Engineer: The target is a CbiX/SirB N-terminal domain-containing protein from Alloalcanivorax, or possibly one domain of it, and the binder is an antibody Fv.

Target sequence: MRKALLIMAHGSRAEAANEEFKALVDAVAETTREDYAAVLPCFLELARPSLQEALQQLEHQPVDTVYVYPLFFNNGKHVATDIPAQVEEARERHPHLTIELLEYFGTAPGLASLVREHIAGQ

Starting Fv: VH: QVQLVQSGAEVKKPGSSVKVSCKASGGNFKDSDIHWVRQAPGQGLEWMGIIYVGNGKTYYNQRFKGRVTITADESTSTAYMELSSLRSEDTAVYYCARLTWDPSLFRPKMVWGQGTLVTVSS VL: DIVMTQTPLSLSVTPGQPASISCRSSQSLLSSDGKSYLHWYLQKPGQSPQLLIYEASNRDSGVPDRFSGSGSGTDFTLKISRVEAEDVGVYYCMQDYKWPLTFGQGTKLEIK

Predicted complex (target, then binder):
């Protein structure tokens, strides 16, 4: 049984911001190889790939479980409503996949410690 | 290039079964999604079901009520569609179709087999 | 099931003249990613169906630019700016937004 991770950002009209996010996703992929057969970026809007486009890319792979991880700081409209709606649409369109929405980044244990340590190291 | 070659025409009696083969060449068969579509003489296209070769999951059009079984054999790169309890209205050309990924289009492209005529007559 | 309704079901066109085919879906085919999951196929006499237009408006590679698709949500149109003899066949719209995949009834294009 193979699983994939989709890390989601909002997306930006600025290409440099989207490339910075993709580089972060690549770094996560390097550290999670034992856990996931694929780790891919996707965007809620403004940039490619969208969630649906990332799932289309996975359709040709022997993956049966997909985790969606919102890299968002706050439980605003996107996290509370828009992303769950996209995931539900994805479940309807990809019945061969088990698609699970993870808790967003802003709920991560240790986030405050990370911020403090990053500030201290500057 | 990706090609799909189907088995030859068949003549069947009502109440029997038919098994149509669809051999794929090119690409990675295990990453394939194989659809089956039929077309009665002088009529339109009707989707029958799909197999995701990588995980073996299948989904069927409920119109066939369990008469359709779709399978795949990775060792021969061949998908099969078996239709049981044949009736005269099952006389049709049966197509297999394979999704292929084309990065320049950012979507899968469906490649069709040549079709297999199945005639059901007493 | 999403019902796909094509009009007209038959079309007879003088060579060089335009043609237009409509497709209406019983439910919106517009995804949250902004794409409409509606595709157009041509089945030439004696052949398998061939993709013409994907996601409502994008021509497949090798498709002449006299073919164009438009529409979003529930209403879609395929246009041929100048019909040629090679364009004869049956045109189908198809949706892959939800299972089961469904096709329109087909529009047979003939040359007058």
């Amino acid at each position: 049984m193979r699983k994939a991770l989709l890390i989601m950002a909002h997306g930006s009209r600025a290409e440099a911001a989207n490339e910075e996010f993709k580089a972060l996703v690549d770094a996560v992929a390097e550290t999670t190889r034992e856990d996931y057969a694929a780790v891919l970026p996707c965007f809620l809007e403004l940039a490619r790939p969208s969630l649906q486009e990332a799932l289309q890319q996975l359709e040709h792979q022997p993956v049966d479980t997909v985790y969606v991880y919102p890299l968002f700081f706050n439980n605003g409209k996107h996290v509370a409503t828009d992303i769950p709606a996209q995931v539900e649409e994805a479940r309807e369109r990809h019945p061969h996949l088990t698609i699970e929405l993870l808790e967003y980044f802003g709920t991560a244990p240790g986030l405050a410690s990370l911020v403090r340590e990053h500030i201290a190291g500057q | 290039q990706v090609q799909l070659v189907q088995s030859g025409a068949e003549v069947k009696k009502p109440g029997s079964s038919v098994k149509v083969s669809c051999k794929a060449s090119g690409g990675n068969f295990k990453d394939s999604d194989i659809h089956w579509v039929r077309q009665a003489p002088g009529q339109g296209l009707e989707w029958m079901g799909i197999i995701y070769v990588g995980n073996g999951k299948t989904y069927y059009n409920q119109r066939f009520k369990g008469r359709v079984t779709i399978t795949a054999d990775e060792s021969t790169s061949t998908a099969y569609m078996e239709l049981s309890s044949l009736r005269s209205e099952d006389t049709a050309v049966y197509y297999c179709a394979r999704l292929t990924w084309d990065p320049s289009l950012f979507r899968p492209k469906m490649v069709w087999g040549q079709g297999t005529l199945v005639t059901v007559s007493s | 099931d999403i019902v796909m309704t094509q009009t007209p079901l038959s079309l007879s066109v003088t060579p060089g003249q335009p043609a237009s085919i409509s497709c209406r879906s019983s439910q919106s085919l517009l995804s949250s990613d902004g794409k409409s999951y509606l595709h157009w196929y041509l089945q030439k006499p004696g052949q398998s169906p061939q993709l013409l237009i994907y996601e409502a408006s994008n021509r497949d590679s090798g498709v002449p630019d006299r073919f164009s698709g438009s529409g979003s949500g529930t209403d879609f149109t395929l246009k041929i700016s100048r019909v040629e003899a090679e364009d004869v066949g049956v045109y189908y719209c198809m949706q892959d937004y939800k299972w089961p995949l469904t096709f329109g009834q087909g529009t047979k294009l003939e040359i007058k």

Numbering runs sequentially along each chain, without an antibody scheme. What is the site like?

Analyst: It spans helices and neighboring loops, mainly target R48 to D64 and Q86 to L97, and is rich in charged and polar side chains. The structures and binding effects are all model predictions, so experiments might show something different. Each variant is compared with the parent, the best design so far.

Engineer: What does light-chain Y37->E do in CDR-L1?

Analyst: Predicted binding is reduced. The tyrosine lies against target R93, and although glutamate could in principle pair with arginine, the variant has no reliable placement on the target. The ring's broad surface probably matters more here than an opposite charge.

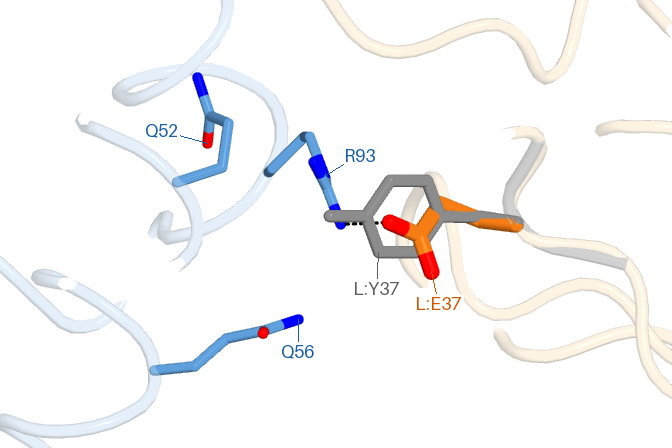
Light-chain Y37->E beside target Q52, Q56 and R93, with the old side chain gray, the new one orange and target residues blue. These views use one predicted model apiece and draw its polar contacts as dashes; the description keeps to bonds found in a majority of the models.

Engineer: And light-chain S31->E, in the same loop?

Analyst: That is predicted to weaken binding greatly. The serine forms a hydrogen bond with target E89. The new contacts are uncertain, but glutamate cannot ordinarily donate that bond and would likely repel the target's carboxylate.

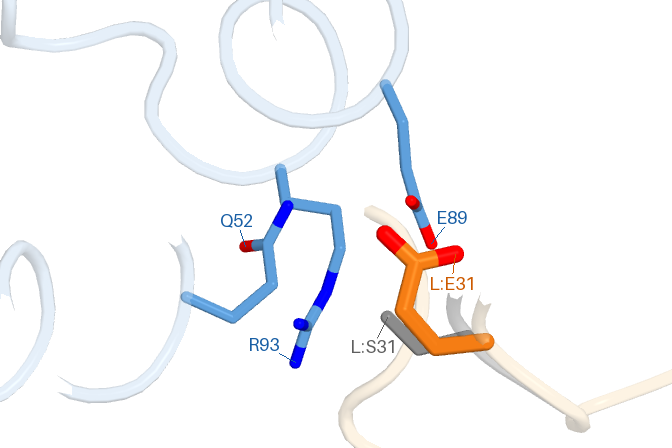
Light-chain S31->E laid onto the parent's pose, with target Q52, E89 and R93.

Engineer: How does light-chain S32->A fare next door?

Analyst: Predicted binding is sharply reduced. This serine rests against target Q86 and hydrogen-bonds to target E89 through both backbone and side chain. No dependable pose emerges with alanine, but since it removes only the hydroxyl, the side-chain bond is the likely loss.

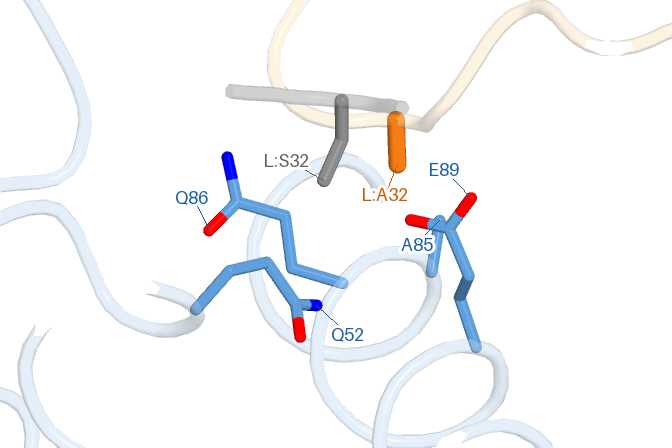
Light-chain S32->A with target Q52, A85, Q86 and E89.

Engineer: What about light-chain Y37->D?

Analyst: It is predicted to weaken binding by a large margin, more than glutamate does. The ring that meets target R93 is gone again, and the complex is too uncertain to read. The shorter aspartate may replace even less of the tyrosine's reach and surface.

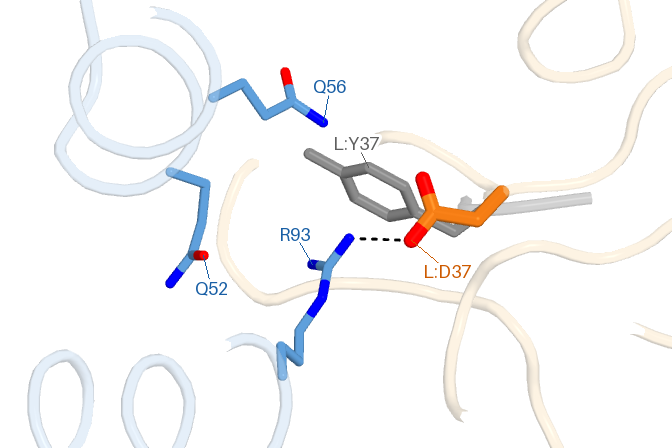
Light-chain Y37->D with target Q52, Q56 and R93.

Engineer: Over in CDR-H2, what comes of heavy-chain Y59->A?

Analyst: Predicted binding is greatly reduced. The tyrosine covers target P95 and H96 and hydrogen-bonds to the backbone of the latter. Aromatic rings fit well against proline, and a methyl group presumably leaves that loop unsupported, though the variant's own geometry is unresolved.

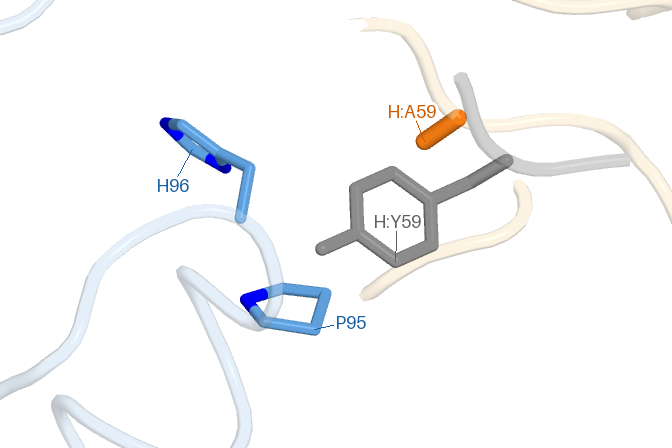
Heavy-chain Y59->A with target P95 and H96.

Engineer: And heavy-chain F106->Y, in CDR-H3?

Analyst: This is predicted to weaken binding. The phenylalanine leans on target R48, while the tyrosine version cannot be placed with confidence. An added hydroxyl needs room and a polar partner, but the contacts do not establish the cause.

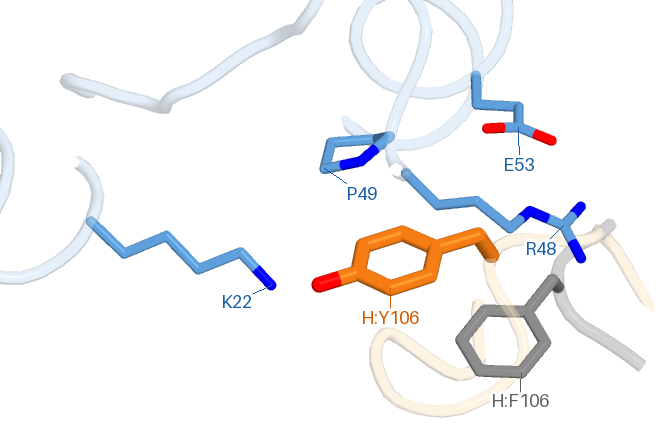
Heavy-chain F106->Y with target K22, R48, P49 and E53.

Engineer: What happens with heavy-chain Y52->N, in CDR-H2?

Analyst: Predicted binding is reduced. The parent's ring sits against target H96. There is no trustworthy picture of the asparagine, but a small amide probably offers the histidine less packing surface.

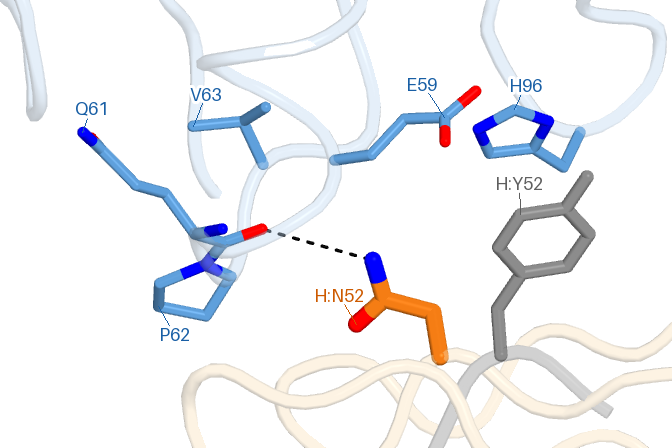
Heavy-chain Y52->N with target E59, Q61, P62, V63 and H96.

Engineer: Further along that loop, how about heavy-chain N55->D?

Analyst: It is predicted to weaken binding severely. The asparagine only grazes target V63 and H96, and the variant's pose is unclear, so direct contacts explain little. Aspartate is nearly the same size, which points to chemistry: it gives up a hydrogen-bond donor and may bring negative charge too near target D64.

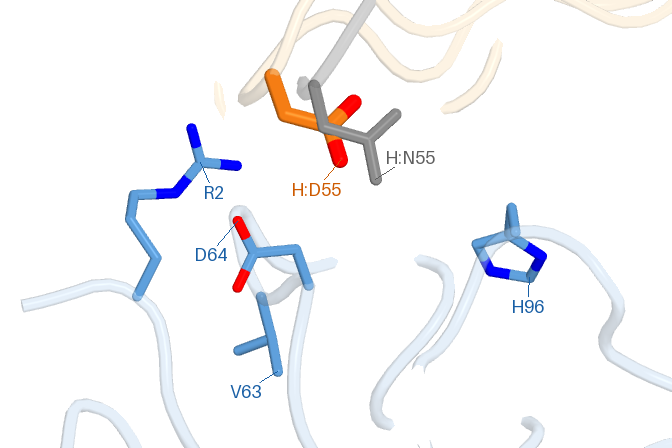
Heavy-chain N55->D with target R2, V63, D64 and H96.

Engineer: What does light-chain S31->K give?

Analyst: Predicted binding is strongly reduced. Lysine might seem a natural partner for target E89, yet no convincing complex forms once it replaces the hydrogen-bonding serine. With both glutamate and lysine disfavored, I infer that this position needs a small donor, and that charge cannot make up for excess length.

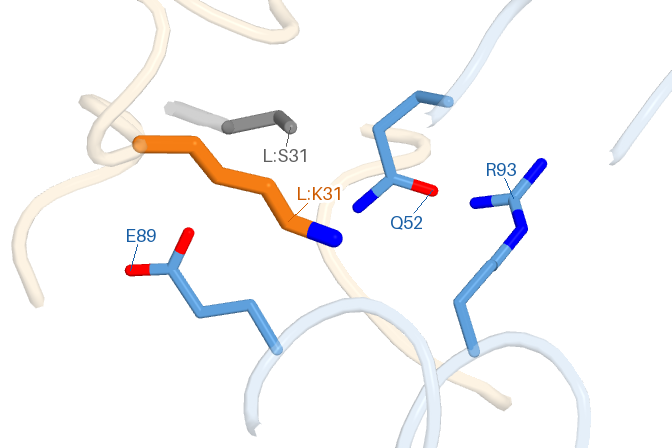
Light-chain S31->K with target Q52, E89 and R93.

Engineer: And light-chain D33->T, also in CDR-L1?

Analyst: Predicted binding is much reduced, so the starting design is still the parent. The aspartate touches target Q52, and where threonine would settle is uncertain. Its branching or lack of charge might disturb the loop that presents the neighboring serines, but the old contact alone does not explain so large an effect.

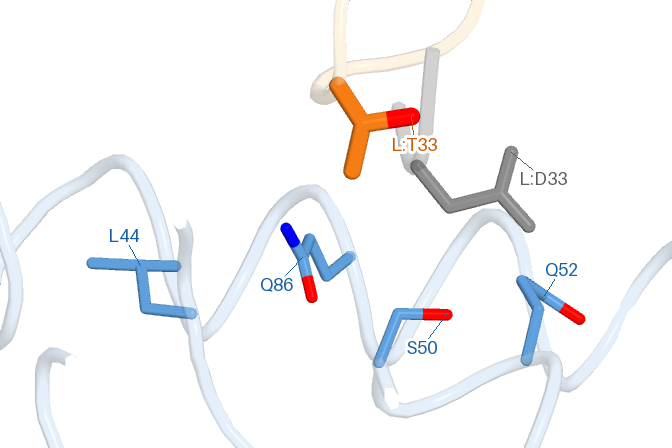
Light-chain D33->T with target L44, S50, Q52 and Q86.

Engineer: What comes of heavy-chain M110->I, in CDR-H3?

Analyst: Predicted binding is greatly improved, and this variant becomes the parent. Neither residue keeps a consistent contact with the target. Elsewhere, the backbone of light-chain D96 gains a hydrogen bond to target R93, light-chain W99 gains one to that arginine's backbone, and light-chain K98 loses its salt bridge with target E92. The effect looks indirect: the stiffer, branched isoleucine may settle CDR-H3 or its fit against the light chain.

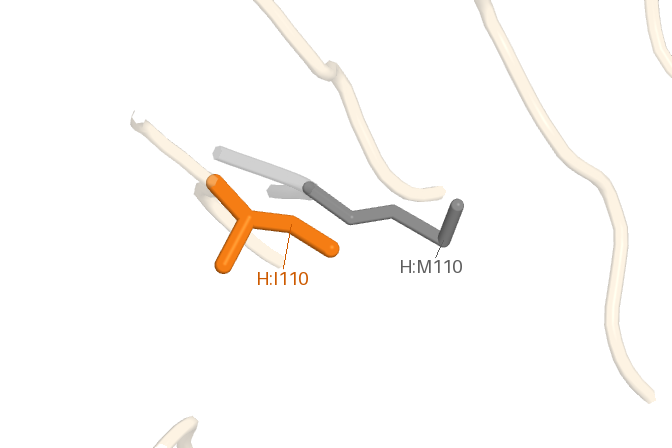
Heavy-chain M110->I, with no target residue close enough to be drawn.

Engineer: On that parent, how does heavy-chain P103->L in CDR-H3 fare?

Analyst: It is predicted to weaken binding. Leucine meets target Q57 as proline does, and light-chain K98 regains its salt bridge. However, heavy-chain W101 loses contact with target E53 and Q57, and heavy-chain F106 with target E53. Proline's rigidity may help hold those aromatic groups against the helix.

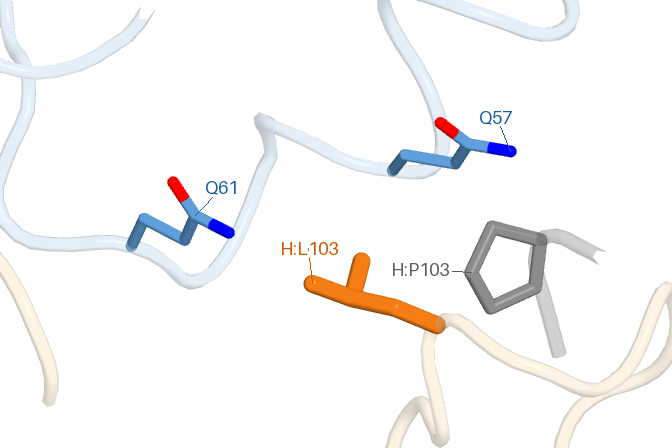
Heavy-chain P103->L with target Q57 and Q61.

Engineer: What about light-chain S32->H?

Analyst: Predicted binding is reduced. Histidine spreads across target A85, Q86 and E89 and keeps the backbone hydrogen bond to that glutamate, but loses the side-chain one. Heavy-chain N55 also loses a bond that this parent makes to the backbone of target V63, while heavy-chain W101 and P103 come away from target E53 and Q57, respectively. Taken with the alanine result, this suggests that extra surface does not fully replace the serine hydroxyl.

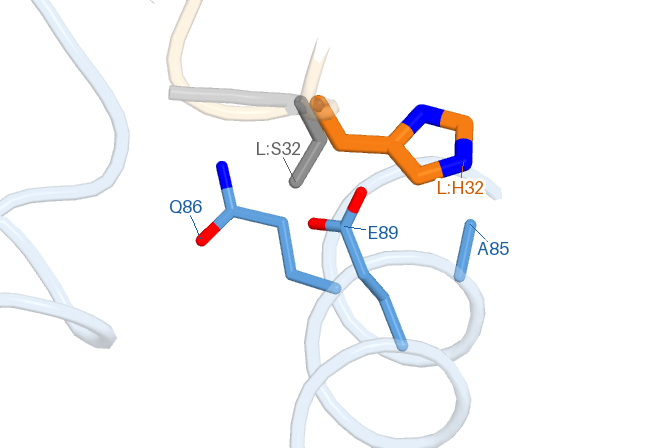
Light-chain S32->H with target A85, Q86 and E89.

Engineer: And heavy-chain P108->T, in CDR-H3?

Analyst: That is predicted to strengthen binding, and it is carried forward with heavy-chain M110->I. Proline has no lasting target contact, whereas threonine hydrogen-bonds to target H60. The backbone of heavy-chain D31 gives up its own bond to that histidine, and heavy-chain W101 and P103 lose their respective contacts with target E53 and Q57. The new bond, or a freer loop backbone, may outweigh those losses.

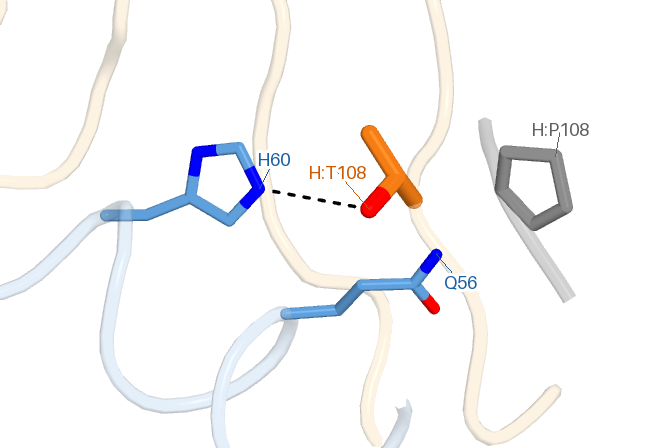
Heavy-chain P108->T with target Q56 and H60.

Engineer: What does heavy-chain N55->Y do?

Analyst: Predicted binding is essentially unchanged, so asparagine stays. In this parent it hydrogen-bonds to the backbone at target V63 and H96, whereas tyrosine lies against target P62 and the pose shifts. Heavy-chain Y52 and K57 stop packing against target H96, and Y52 instead meets target H60 and Q61 and bonds to the backbone of target E59. Heavy-chain D33 also no longer sits near the like charge of that glutamate. The gains and losses appear to cancel.

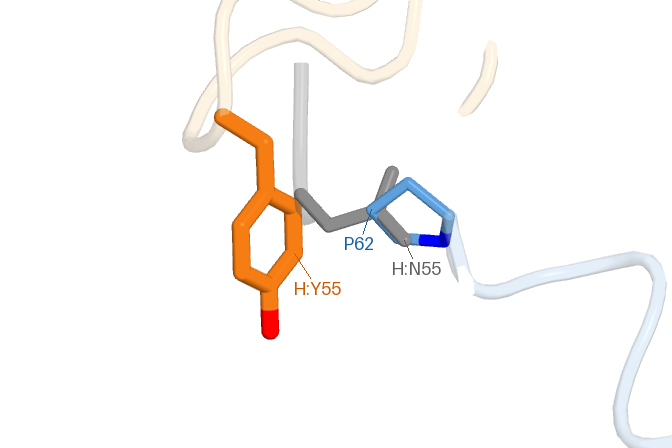
Heavy-chain N55->Y near target P62, with the parent laid onto the variant's pose.

Engineer: How about heavy-chain D33->N, in CDR-H1?

Analyst: Predicted binding is improved, making this the new parent. Aspartate hydrogen-bonds to target H60 but sits close to the negative target E59. Asparagine bonds to that glutamate and still rests against the histidine, so turning a repulsion into a hydrogen bond is the likely benefit. Target H60 also regains its bond with the heavy-chain D31 backbone and loses the one with heavy-chain T108.

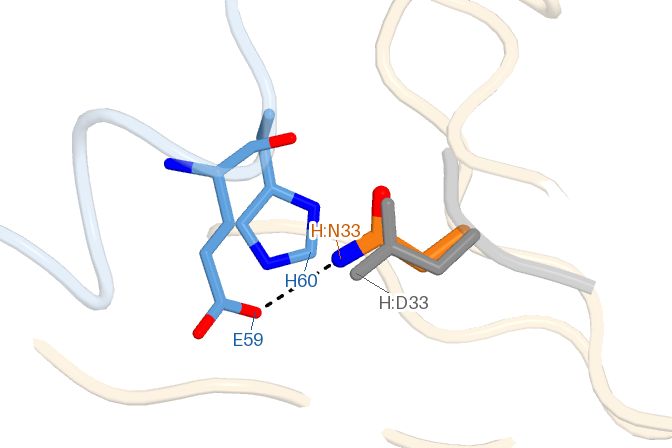
Heavy-chain D33->N with target E59 and H60.

Engineer: And heavy-chain W101->Y, in CDR-H3?

Analyst: It leaves predicted binding about the same, and the parent keeps tryptophan. Either ring lies across target Q56, Q57 and H60. With tyrosine, heavy-chain P103 reaches target Q57 and heavy-chain F106 reaches target R48, without a clear net benefit. Both aromatic side chains seem able to cover this face of the helix.

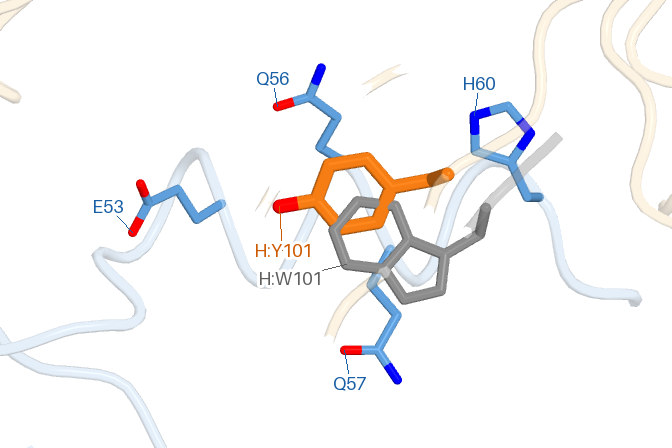
Heavy-chain W101->Y with target E53, Q56, Q57 and H60.

Engineer: Which design ranks highest overall?

Analyst: The one carrying heavy-chain M110->I, P108->T and D33->N, whose predicted binding is greatly improved over the start and whose interface is modelled with confidence.

Final Fv: VH: QVQLVQSGAEVKKPGSSVKVSCKASGGNFKDSNIHWVRQAPGQGLEWMGIIYVGNGKTYYNQRFKGRVTITADESTSTAYMELSSLRSEDTAVYYCARLTWDPSLFRTKIVWGQGTLVTVSS VL: DIVMTQTPLSLSVTPGQPASISCRSSQSLLSSDGKSYLHWYLQKPGQSPQLLIYEASNRDSGVPDRFSGSGSGTDFTLKISRVEAEDVGVYYCMQDYKWPLTFGQGTKLEIK

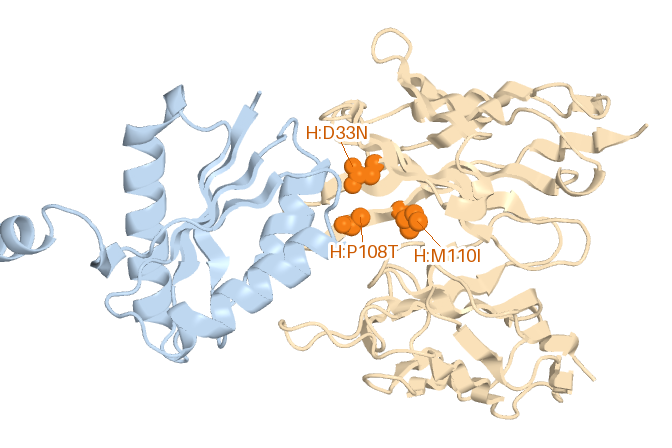
The whole final complex, with the target pale blue, the binder pale orange and the side chains that differ from the start as orange spheres.

Engineer: So what does this target want from a binder?

Analyst: The predictions favor small hydrogen-bond donors facing its glutamates: serines at light-chain 31 and 32 for target E89, and asparagine at heavy-chain 33 for target E59. They favor aromatic surface around those bonds, with light-chain Y37 on target R93, heavy-chain Y52 and Y59 on target H96 and P95, and tryptophan or tyrosine at heavy-chain 101 over target Q56, Q57 and H60. Light-chain Y97 and W99 also engage the target from E89 to P95, though no variant tests them.

In heavy-chain CDR-H3, the preference is for I110, T108, P103 and F106, perhaps partly through loop shape. Heavy-chain 55 accepts asparagine or tyrosine, and light-chain 33 prefers aspartate to threonine. The predictions argue against acids at light-chain 37 or heavy-chain 33 and 55, against trading the contacting tyrosines for small residues, and against replacing the serines that bond to target E89, even when a new charge looks complementary.